Nanobody substitutions against a bacterial 4a-hydroxytetrahydrobiopterin dehydratase

The target was a 4a-hydroxytetrahydrobiopterin dehydratase from Pseudomonadota, possibly a single domain of the full protein. Its site combined a helical face, a short loop and the exposed edge of a sheet. The binder was a 124-residue nanobody, numbered here sequentially along its chain. All structures and outcomes below were computed, and none was checked by experiment.

Target sequence: MADLPPEGWQLQQKPLMLTRRFNFPGYAQTRKFLDDLAVLSERDGCYPDLNFGKTHVSVTIAAAGAELSAAESDFAAAANQLAGKIE

Starting nanobody: QVQLQESGGGLVQAGGSLRLSCAASGRTSSIYTMGWFRQAPGKEREFVATVVVEINFRVYADFVKGRFTLSRDNAKNMVYLQMNSLKPEDTAVYYCGASVRKRLVIEPEQYNYWGQGTQVTVSS

Structure prediction before any mutation:
Amino acid sequence: MADLPPEGWQLQQKPLMLTRRFNFPGYAQTRKFLDDLAVLSERDGCYPDLNFGKTHVSVTIAAAGAELSAAESDFAAAANQLAGKIE
Amino acid sequence: QVQLQESGGGLVQAGGSLRLSCAASGRTSSIYTMGWFRQAPGKEREFVATVVVEINFRVYADFVKGRFTLSRDNAKNMVYLQMNSLKPEDTAVYYCGASVRKRLVIEPEQYNYWGQGTQVTVSS
Repeated sequence: MADLPPEGWQLQQKPLMLTRRFNFPGYAQTRKFLDDLAVLSERDGCYPDLNFGKTHVSVTIAAAGAELSAAESDFAAAANQLAGKIE
Repeated sequence: QVQLQESGGGLVQAGGSLRLSCAASGRTSSIYTMGWFRQAPGKEREFVATVVVEINFRVYADFVKGRFTLSRDNAKNMVYLQMNSLKPEDTAVYYCGASVRKRLVIEPEQYNYWGQGTQVTVSS
């Protein structure tokens, strides 16, 4: 049983998904995060939906099955690490 | 060369749905990114959504807010834009674009090929 979503992520039940909004100082950092997420997605085979503006990215990871998988939770945690490395 | 052809536009009442299609032909193996843009009269062409085709990585503009879904059929070199909960402010000509750059592209200036556009009109 996955106890808690990764730090900063919200767990939604209808439909089952993890969501988080990431904020950045400007478009350059926001754009870098989008690019880094594309690399992460290709590496890990997890394909979130992304909504973005000039200073934010909202990431949605929908569960493929009846429960969130370890891979989906790991992607959310890895996205946190990518965002933390962007200034 | 790549040719792009949009279809599926039309007139719909607010709250309604439309599905746009973009068919790619020609040297389609060179395409890395396919996306949708829109342009209302007197405004610049605006990013709507794009996909990095080989990995199905999808990115949406914030105004979409979950109302539009981008999907693709690799076998037919097609991308689709399912547009739900349409609002009058969604009224625009919608353009399909494609880029051969091997990176995510969002800015319209980075797209190499464009379709002719399909009109979407949302009435109140």

The target's helical face presented Y27, R31, L34, D35, L37, A38, S41 and E42, the loop Y47 and P48, and the strands D49 through G53 along with H56. In the starting model, the nanobody's CDR2 and adjoining framework ran along the sheet edge, with Y60 and D62 making backbone hydrogen bonds to it. CDR3 lay against the helical face around target R31.

1. V105T, in CDR3, left the predicted affinity essentially unchanged. Valine only grazed target R31, and the similarly shaped threonine did the same, while a hydrogen bond from the backbone of binder A61 to target N51 disappeared. The added hydroxyl seemed to offer nothing, and the starting nanobody remained the best design so far.

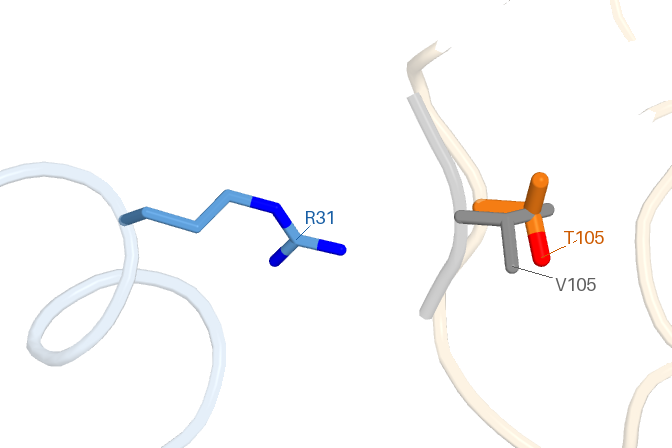
V105T is shown beside target R31, with the old side chain in gray, the new one in orange and target residues in blue, as in every close-up. Only one of the repeated predictions is pictured each time, with dashes for its possible hydrogen bonds; the text counts only contacts that most of the models share.

2. R58S+V59H, in CDR2, made the modelled interface deteriorate sharply. R58 had formed a salt bridge with target D49, and V59 had nestled against target L34, L50 and F52. The mutant could not be placed reliably, so its contacts were unknown. Losing the charge pair or putting a polar ring into a hydrophobic patch could each have been responsible, and neither substitution was kept.

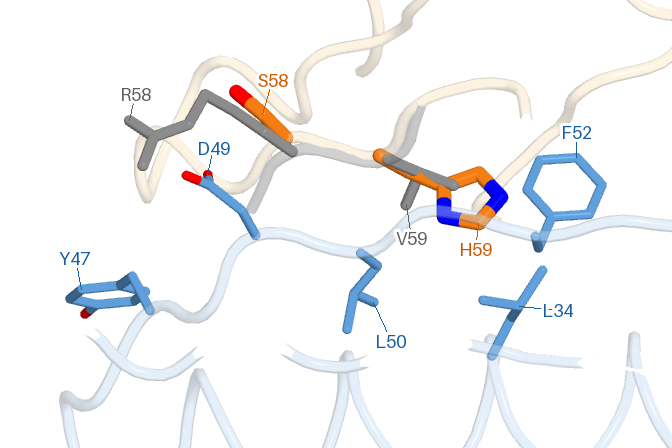
R58S+V59H is laid onto the earlier design's pose, with target L34, Y47, D49, L50 and F52.

3. With V52I+Q110E, the predicted affinity increased. Neither binder position had touched the target consistently before. Now I52 in CDR2 brushed target A38, and E110 in CDR3 just reached target R31, while binder E107 lost its salt bridge to that arginine. A slightly longer hydrophobe and another acid near a positive charge were both plausible benefits, but the credit could not be divided between them. This mutant became the best design so far, and both substitutions were carried forward.

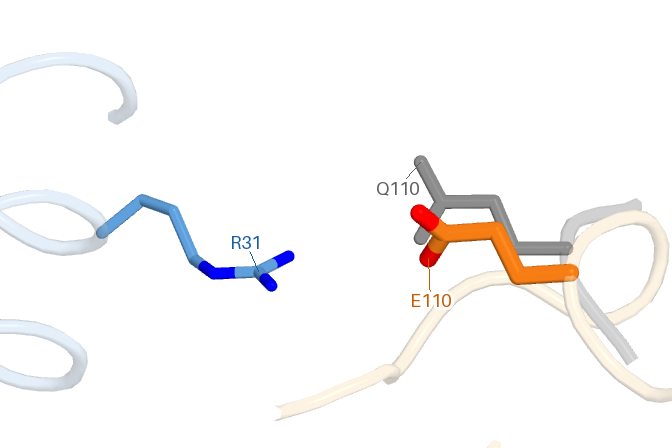
Q110E is shown with target R31.

4. I106Q, in CDR3, caused a large decrease in predicted affinity. Isoleucine had rested against both R31 and F52 of the target, whereas glutamine kept only F52. Binder E107 gained packing against target Y27, which evidently did not compensate. An aromatic ring and the aliphatic stem of an arginine probably made poor surroundings for a polar amide.

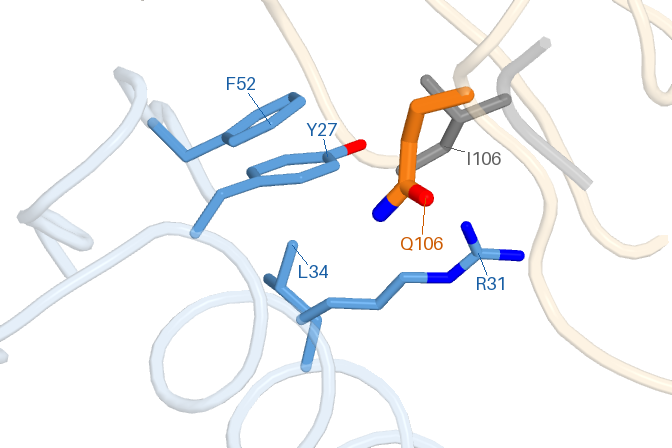
I106Q is shown among target Y27, R31, L34 and F52.

5. For R58Y+V59Y, the modelled interface deteriorated severely, and no trustworthy arrangement of the complex emerged. Tyrosine at 58 could not replace the salt bridge to target D49, and at 59 it may have been too bulky for the space beside target L34, L50 and F52. As with mutant 2, the two effects could not be separated, and the pair was dropped.

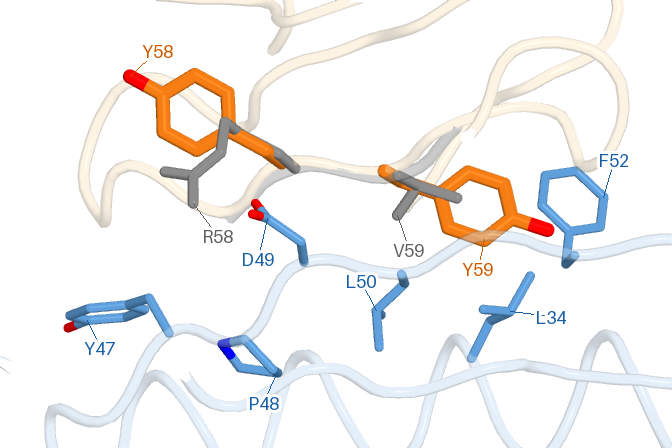
R58Y+V59Y is laid onto the earlier design's pose, with target L34, Y47, P48, D49, L50 and F52.

6. L104M, in CDR3, decreased the predicted affinity. Like leucine, methionine lay against target L34, and its backbone still hydrogen-bonded to target R31. The contacts therefore did not explain the loss, although a flexible, unbranched chain may have fitted this surface less snugly.

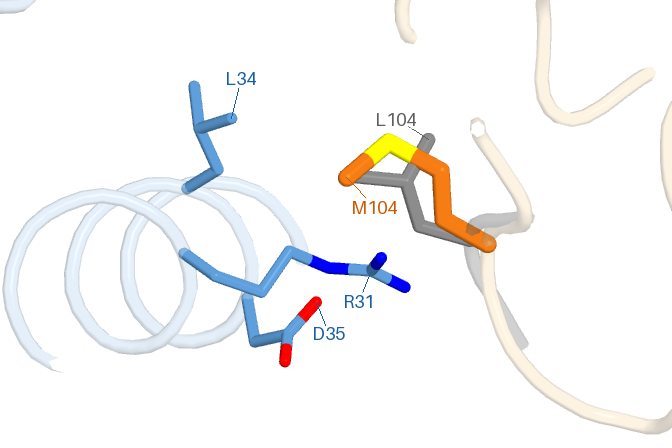
L104M is shown with target R31, L34 and D35.

7. V59M brought a steep fall in predicted affinity. Methionine touched the same target residues as valine, namely L34, L50 and F52, so no lost partner accounted for it. With R58 intact, this mutant showed that a change at 59 alone could be very costly. My inference was that the spot suited a short, β-branched residue, which also favors an extended backbone.

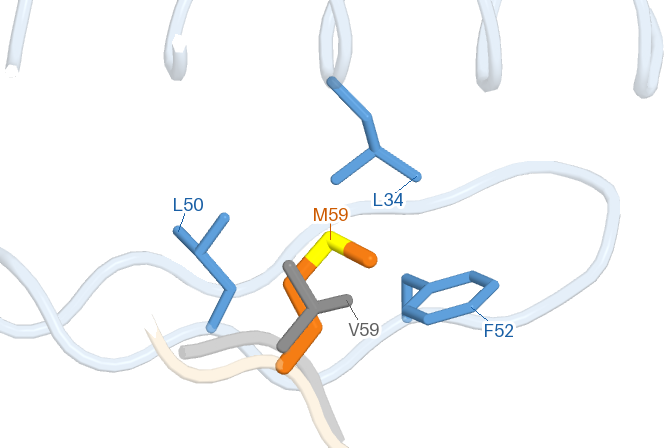
V59M is shown against target L34, L50 and F52.

8. With I106E, the modelled interface deteriorated greatly. Glutamate kept the contact with target F52, exchanged isoleucine's packing against target R31 for a salt bridge, and added a hydrogen bond to target Y27. These looked like attractive interactions, but a carboxylate pays heavily for shedding water, and here that cost probably outweighed them.

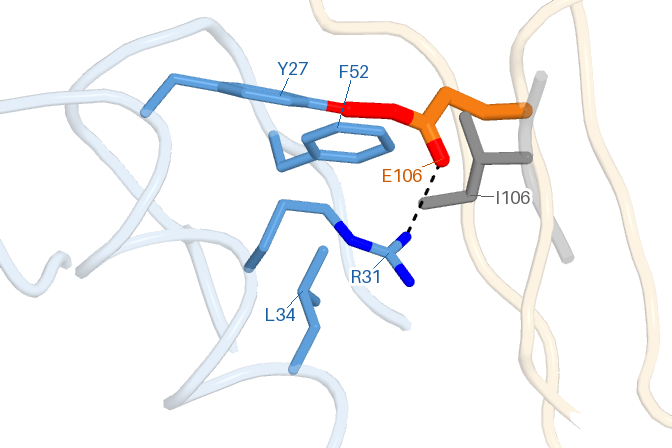
I106E is shown among target Y27, R31, L34 and F52.

9. L104E likewise produced a large decrease in predicted affinity. Glutamate retained the backbone hydrogen bond to target R31 and the contact with target L34. It added a salt bridge to R31, and binder I106 gained a contact with target Y27. However, the new carboxylate also sat close to target D35. Repulsion from that acid, together with a charge against the hydrophobic L34, could explain the result.

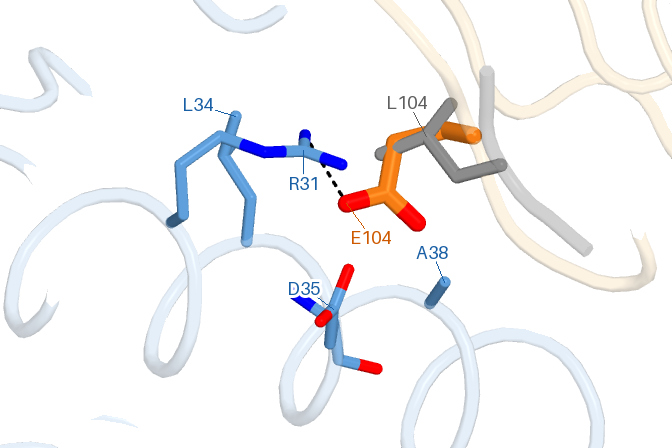
L104E is shown with target R31, L34, D35 and A38.

10. E107Y, in CDR3, made the modelled interface deteriorate markedly. Glutamate had hydrogen-bonded to target Y27, whereas the new tyrosine merely leaned against it. Aromatic contact was apparently no substitute for that bond, and removing a negative charge near target R31 may have added to the loss.

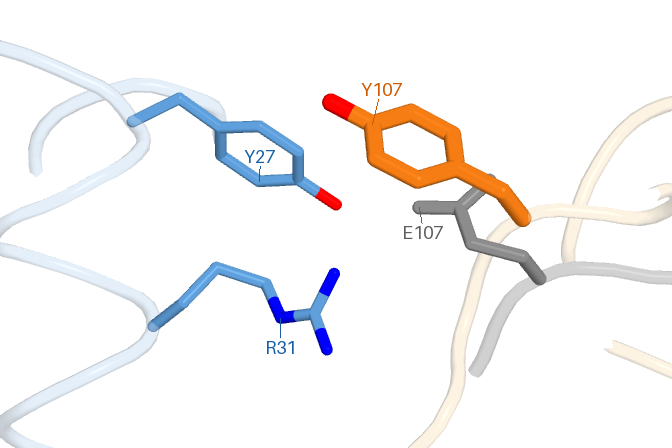
E107Y is shown with target Y27 and R31.

11. After F57P, in CDR2, the predicted affinity decreased sharply. The phenylalanine ring had spanned target L37, A38, S41 and L50. Proline kept L50 and touched target Y47 and P48, but no longer reached the helix. Binder R58 gained a backbone hydrogen bond with target L50, while binder V59 lost touch with target L34. The likeliest cause was the removal of a large ring that had filled the space between helix and strand.

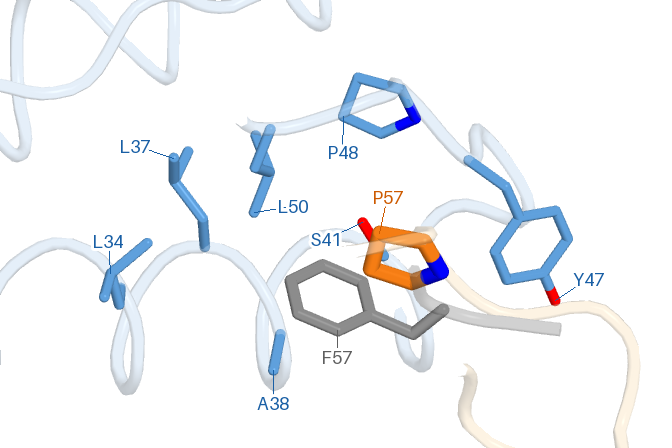
F57P is shown with target L34, L37, A38, S41, Y47, P48 and L50.

12. I106T decreased the predicted affinity, though by less than glutamine or glutamate had. Threonine stayed against target F52 and hydrogen-bonded to target R31 in place of isoleucine's nonpolar contact. Its β-branched shape may have preserved part of the fit, but a polar interaction again failed to make up for lost hydrophobic surface.

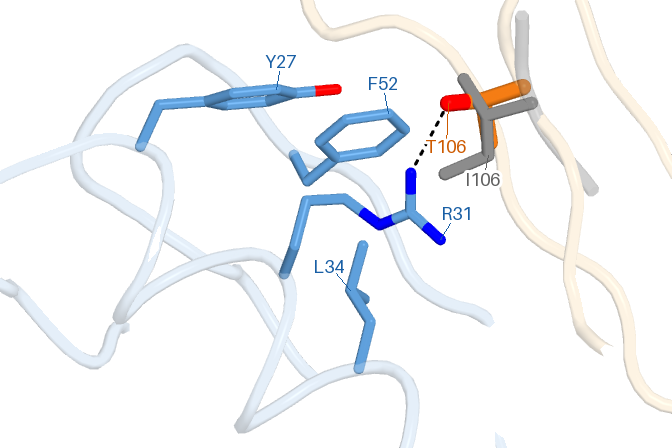
I106T is shown among target Y27, R31, L34 and F52.

13. L104I made no appreciable difference to the modelled interface. Isoleucine reproduced leucine's backbone hydrogen bond to target R31 and its contact with target L34. Elsewhere, binder R103 gained a salt bridge to target D35, and binder F47 drew away from target F52. Either branched hydrophobe seemed acceptable at 104, and the best design so far kept its leucine.

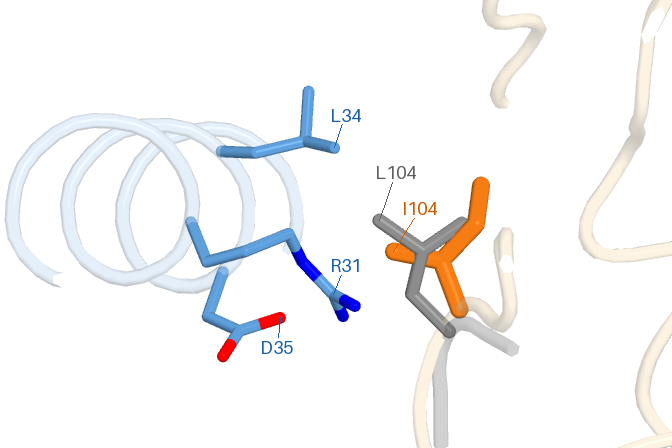
L104I is shown with target R31, L34 and D35.

14. With I55F, in CDR2, the modelled interface improved. Phenylalanine lay against target E42 and Y47, as isoleucine had in the best design so far, but its surroundings shifted. Binder F57 gained a contact with target P48 and binder R58 made a backbone hydrogen bond with target L50, although binder V59 lost target L34. The broader ring may have seated CDR2 better against the loop and strand. I55F joined V52I+Q110E in the new best design so far.

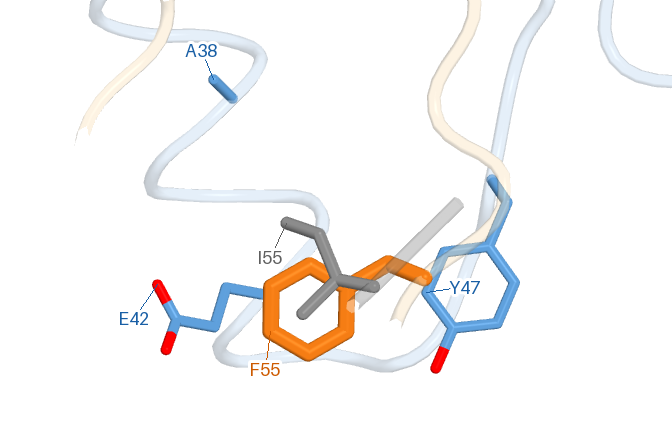
I55F is shown with target A38, E42 and Y47.

15. I106R led to a drastic decrease in predicted affinity, and the complex could no longer be modelled with confidence. Isoleucine had sat against target R31 and F52, so arginine would presumably have brought a long, positive side chain up to another positive charge. This agreed with the other polar replacements at 106, all of which had fared worse than isoleucine.

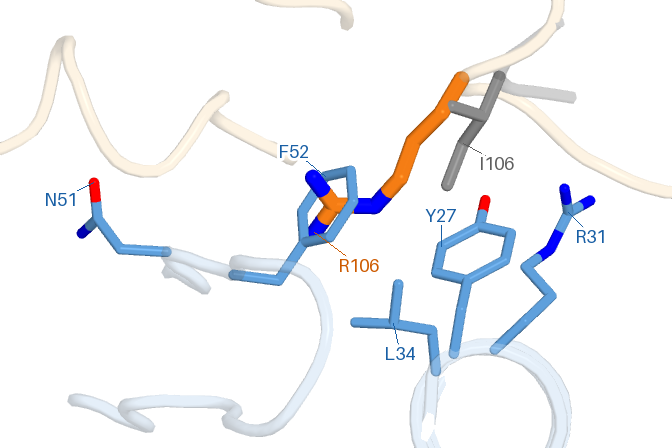
I106R is laid onto the earlier design's pose, with target Y27, R31, L34, N51 and F52.

16. V59P made the modelled interface deteriorate. Proline kept valine's contacts with target L50 and F52, and the backbone of binder F55 gained a hydrogen bond to target Y47. However, the F57 contact with target P48 and the R58 backbone bond with target L50, both acquired with I55F, were lost. Proline was compact enough for the spot, but its constrained backbone probably disturbed the strand pairing.

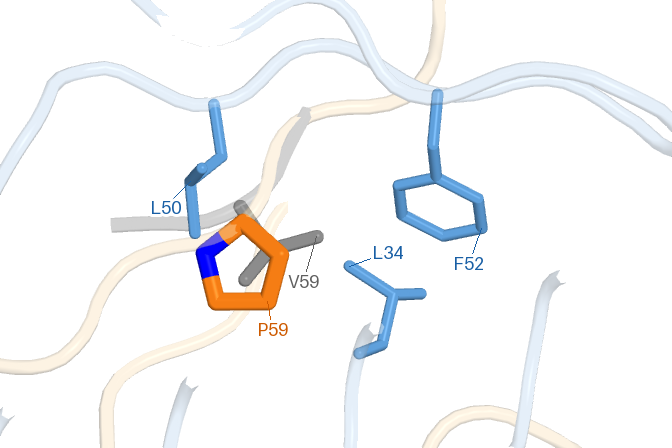
V59P is shown with target L34, L50 and F52.

17. V105A increased the predicted affinity. Alanine, like valine, made only glancing contact with target R31, and nothing else changed in the contacts to explain the gain. Since the valine-sized threonine had been neutral, a smaller side chain may simply have let CDR3 settle more comfortably. The substitution was carried forward, making this the best design so far.

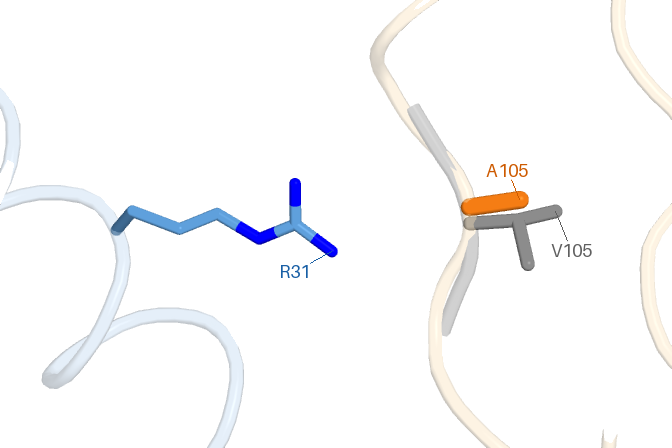
V105A is shown beside target R31.

18. For L104R, the predicted affinity decreased steeply. The backbone hydrogen bond to target R31 survived, but the side chain no longer rested against target L34, and a new contact between binder F57 and target Y47 did not make up for it. Both charges had now done badly at 104, which suggested that the position needed nonpolar packing more than a partner for the nearby R31 or D35.

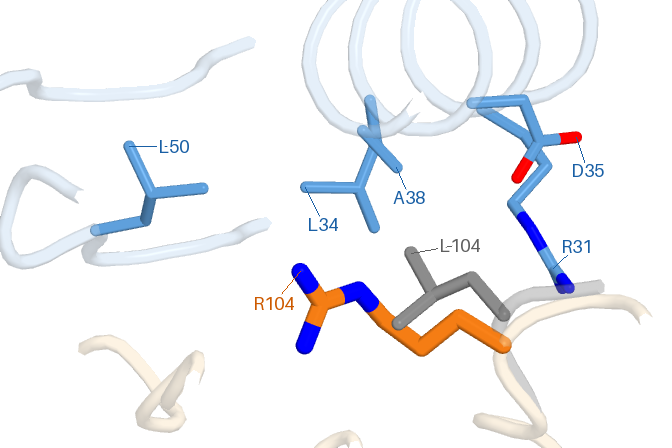
L104R is shown with target R31, L34, D35, A38 and L50.

19. A105F made the modelled interface deteriorate badly. The ring barely reached target R31, just as alanine had, so the contacts gave no direct explanation. Taken with the threonine and alanine results, the loss suggested a preference for a small residue, perhaps because bulk here distorted the loop between binder L104 and I106. Alanine was retained.

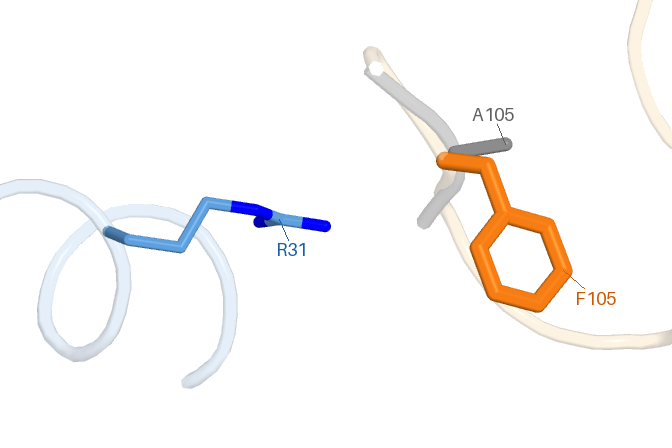
A105F is shown beside target R31.

The best design overall was mutant 17, which carried V52I+I55F+V105A+Q110E. Its predicted affinity was far higher than that of the starting nanobody, and its interface was modelled with confidence.

Final nanobody: QVQLQESGGGLVQAGGSLRLSCAASGRTSSIYTMGWFRQAPGKEREFVATVIVEFNFRVYADFVKGRFTLSRDNAKNMVYLQMNSLKPEDTAVYYCGASVRKRLAIEPEEYNYWGQGTQVTVSS

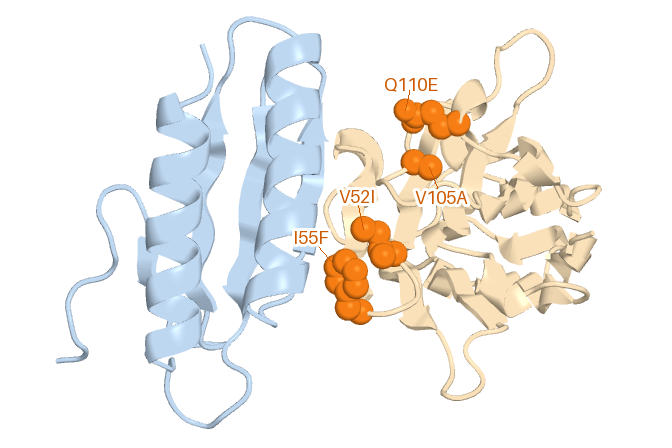
The whole final complex is shown with the target in pale blue, the nanobody in pale orange and the side chains that differ from the start as orange spheres.

Along the target's sheet edge, the predictions favored an extended binder strand flanked by well-fitted hydrophobes. In the final model, binder R58, Y60 and D62 paired through their backbones with target L50 and F52. R58 also formed a salt bridge with target D49, and D62 a hydrogen bond with target H56, although neither side chain was tested alone. Valine was preferred at 59, against target L50 and F52, and phenylalanine did best at both 55, beside target E42 and Y47, and 57, between helix and strand.

On the helical face, the predictions favored leucine or isoleucine at binder 104 against target L34, a small alanine at 105, and isoleucine at 106 against target R31 and F52. Polar partners sat around this core, with binder E107 hydrogen-bonded to target Y27, and binder E110 and R103 forming salt bridges with target R31 and D35, respectively. The modelled results argued against charge at 104, polar residues at 106, methionine at 59 or 104, proline at 57 or 59, and aromatic rings at 105 or 107. A new salt bridge or hydrogen bond was predicted to be a poor trade wherever it displaced a well-seated hydrophobic side chain.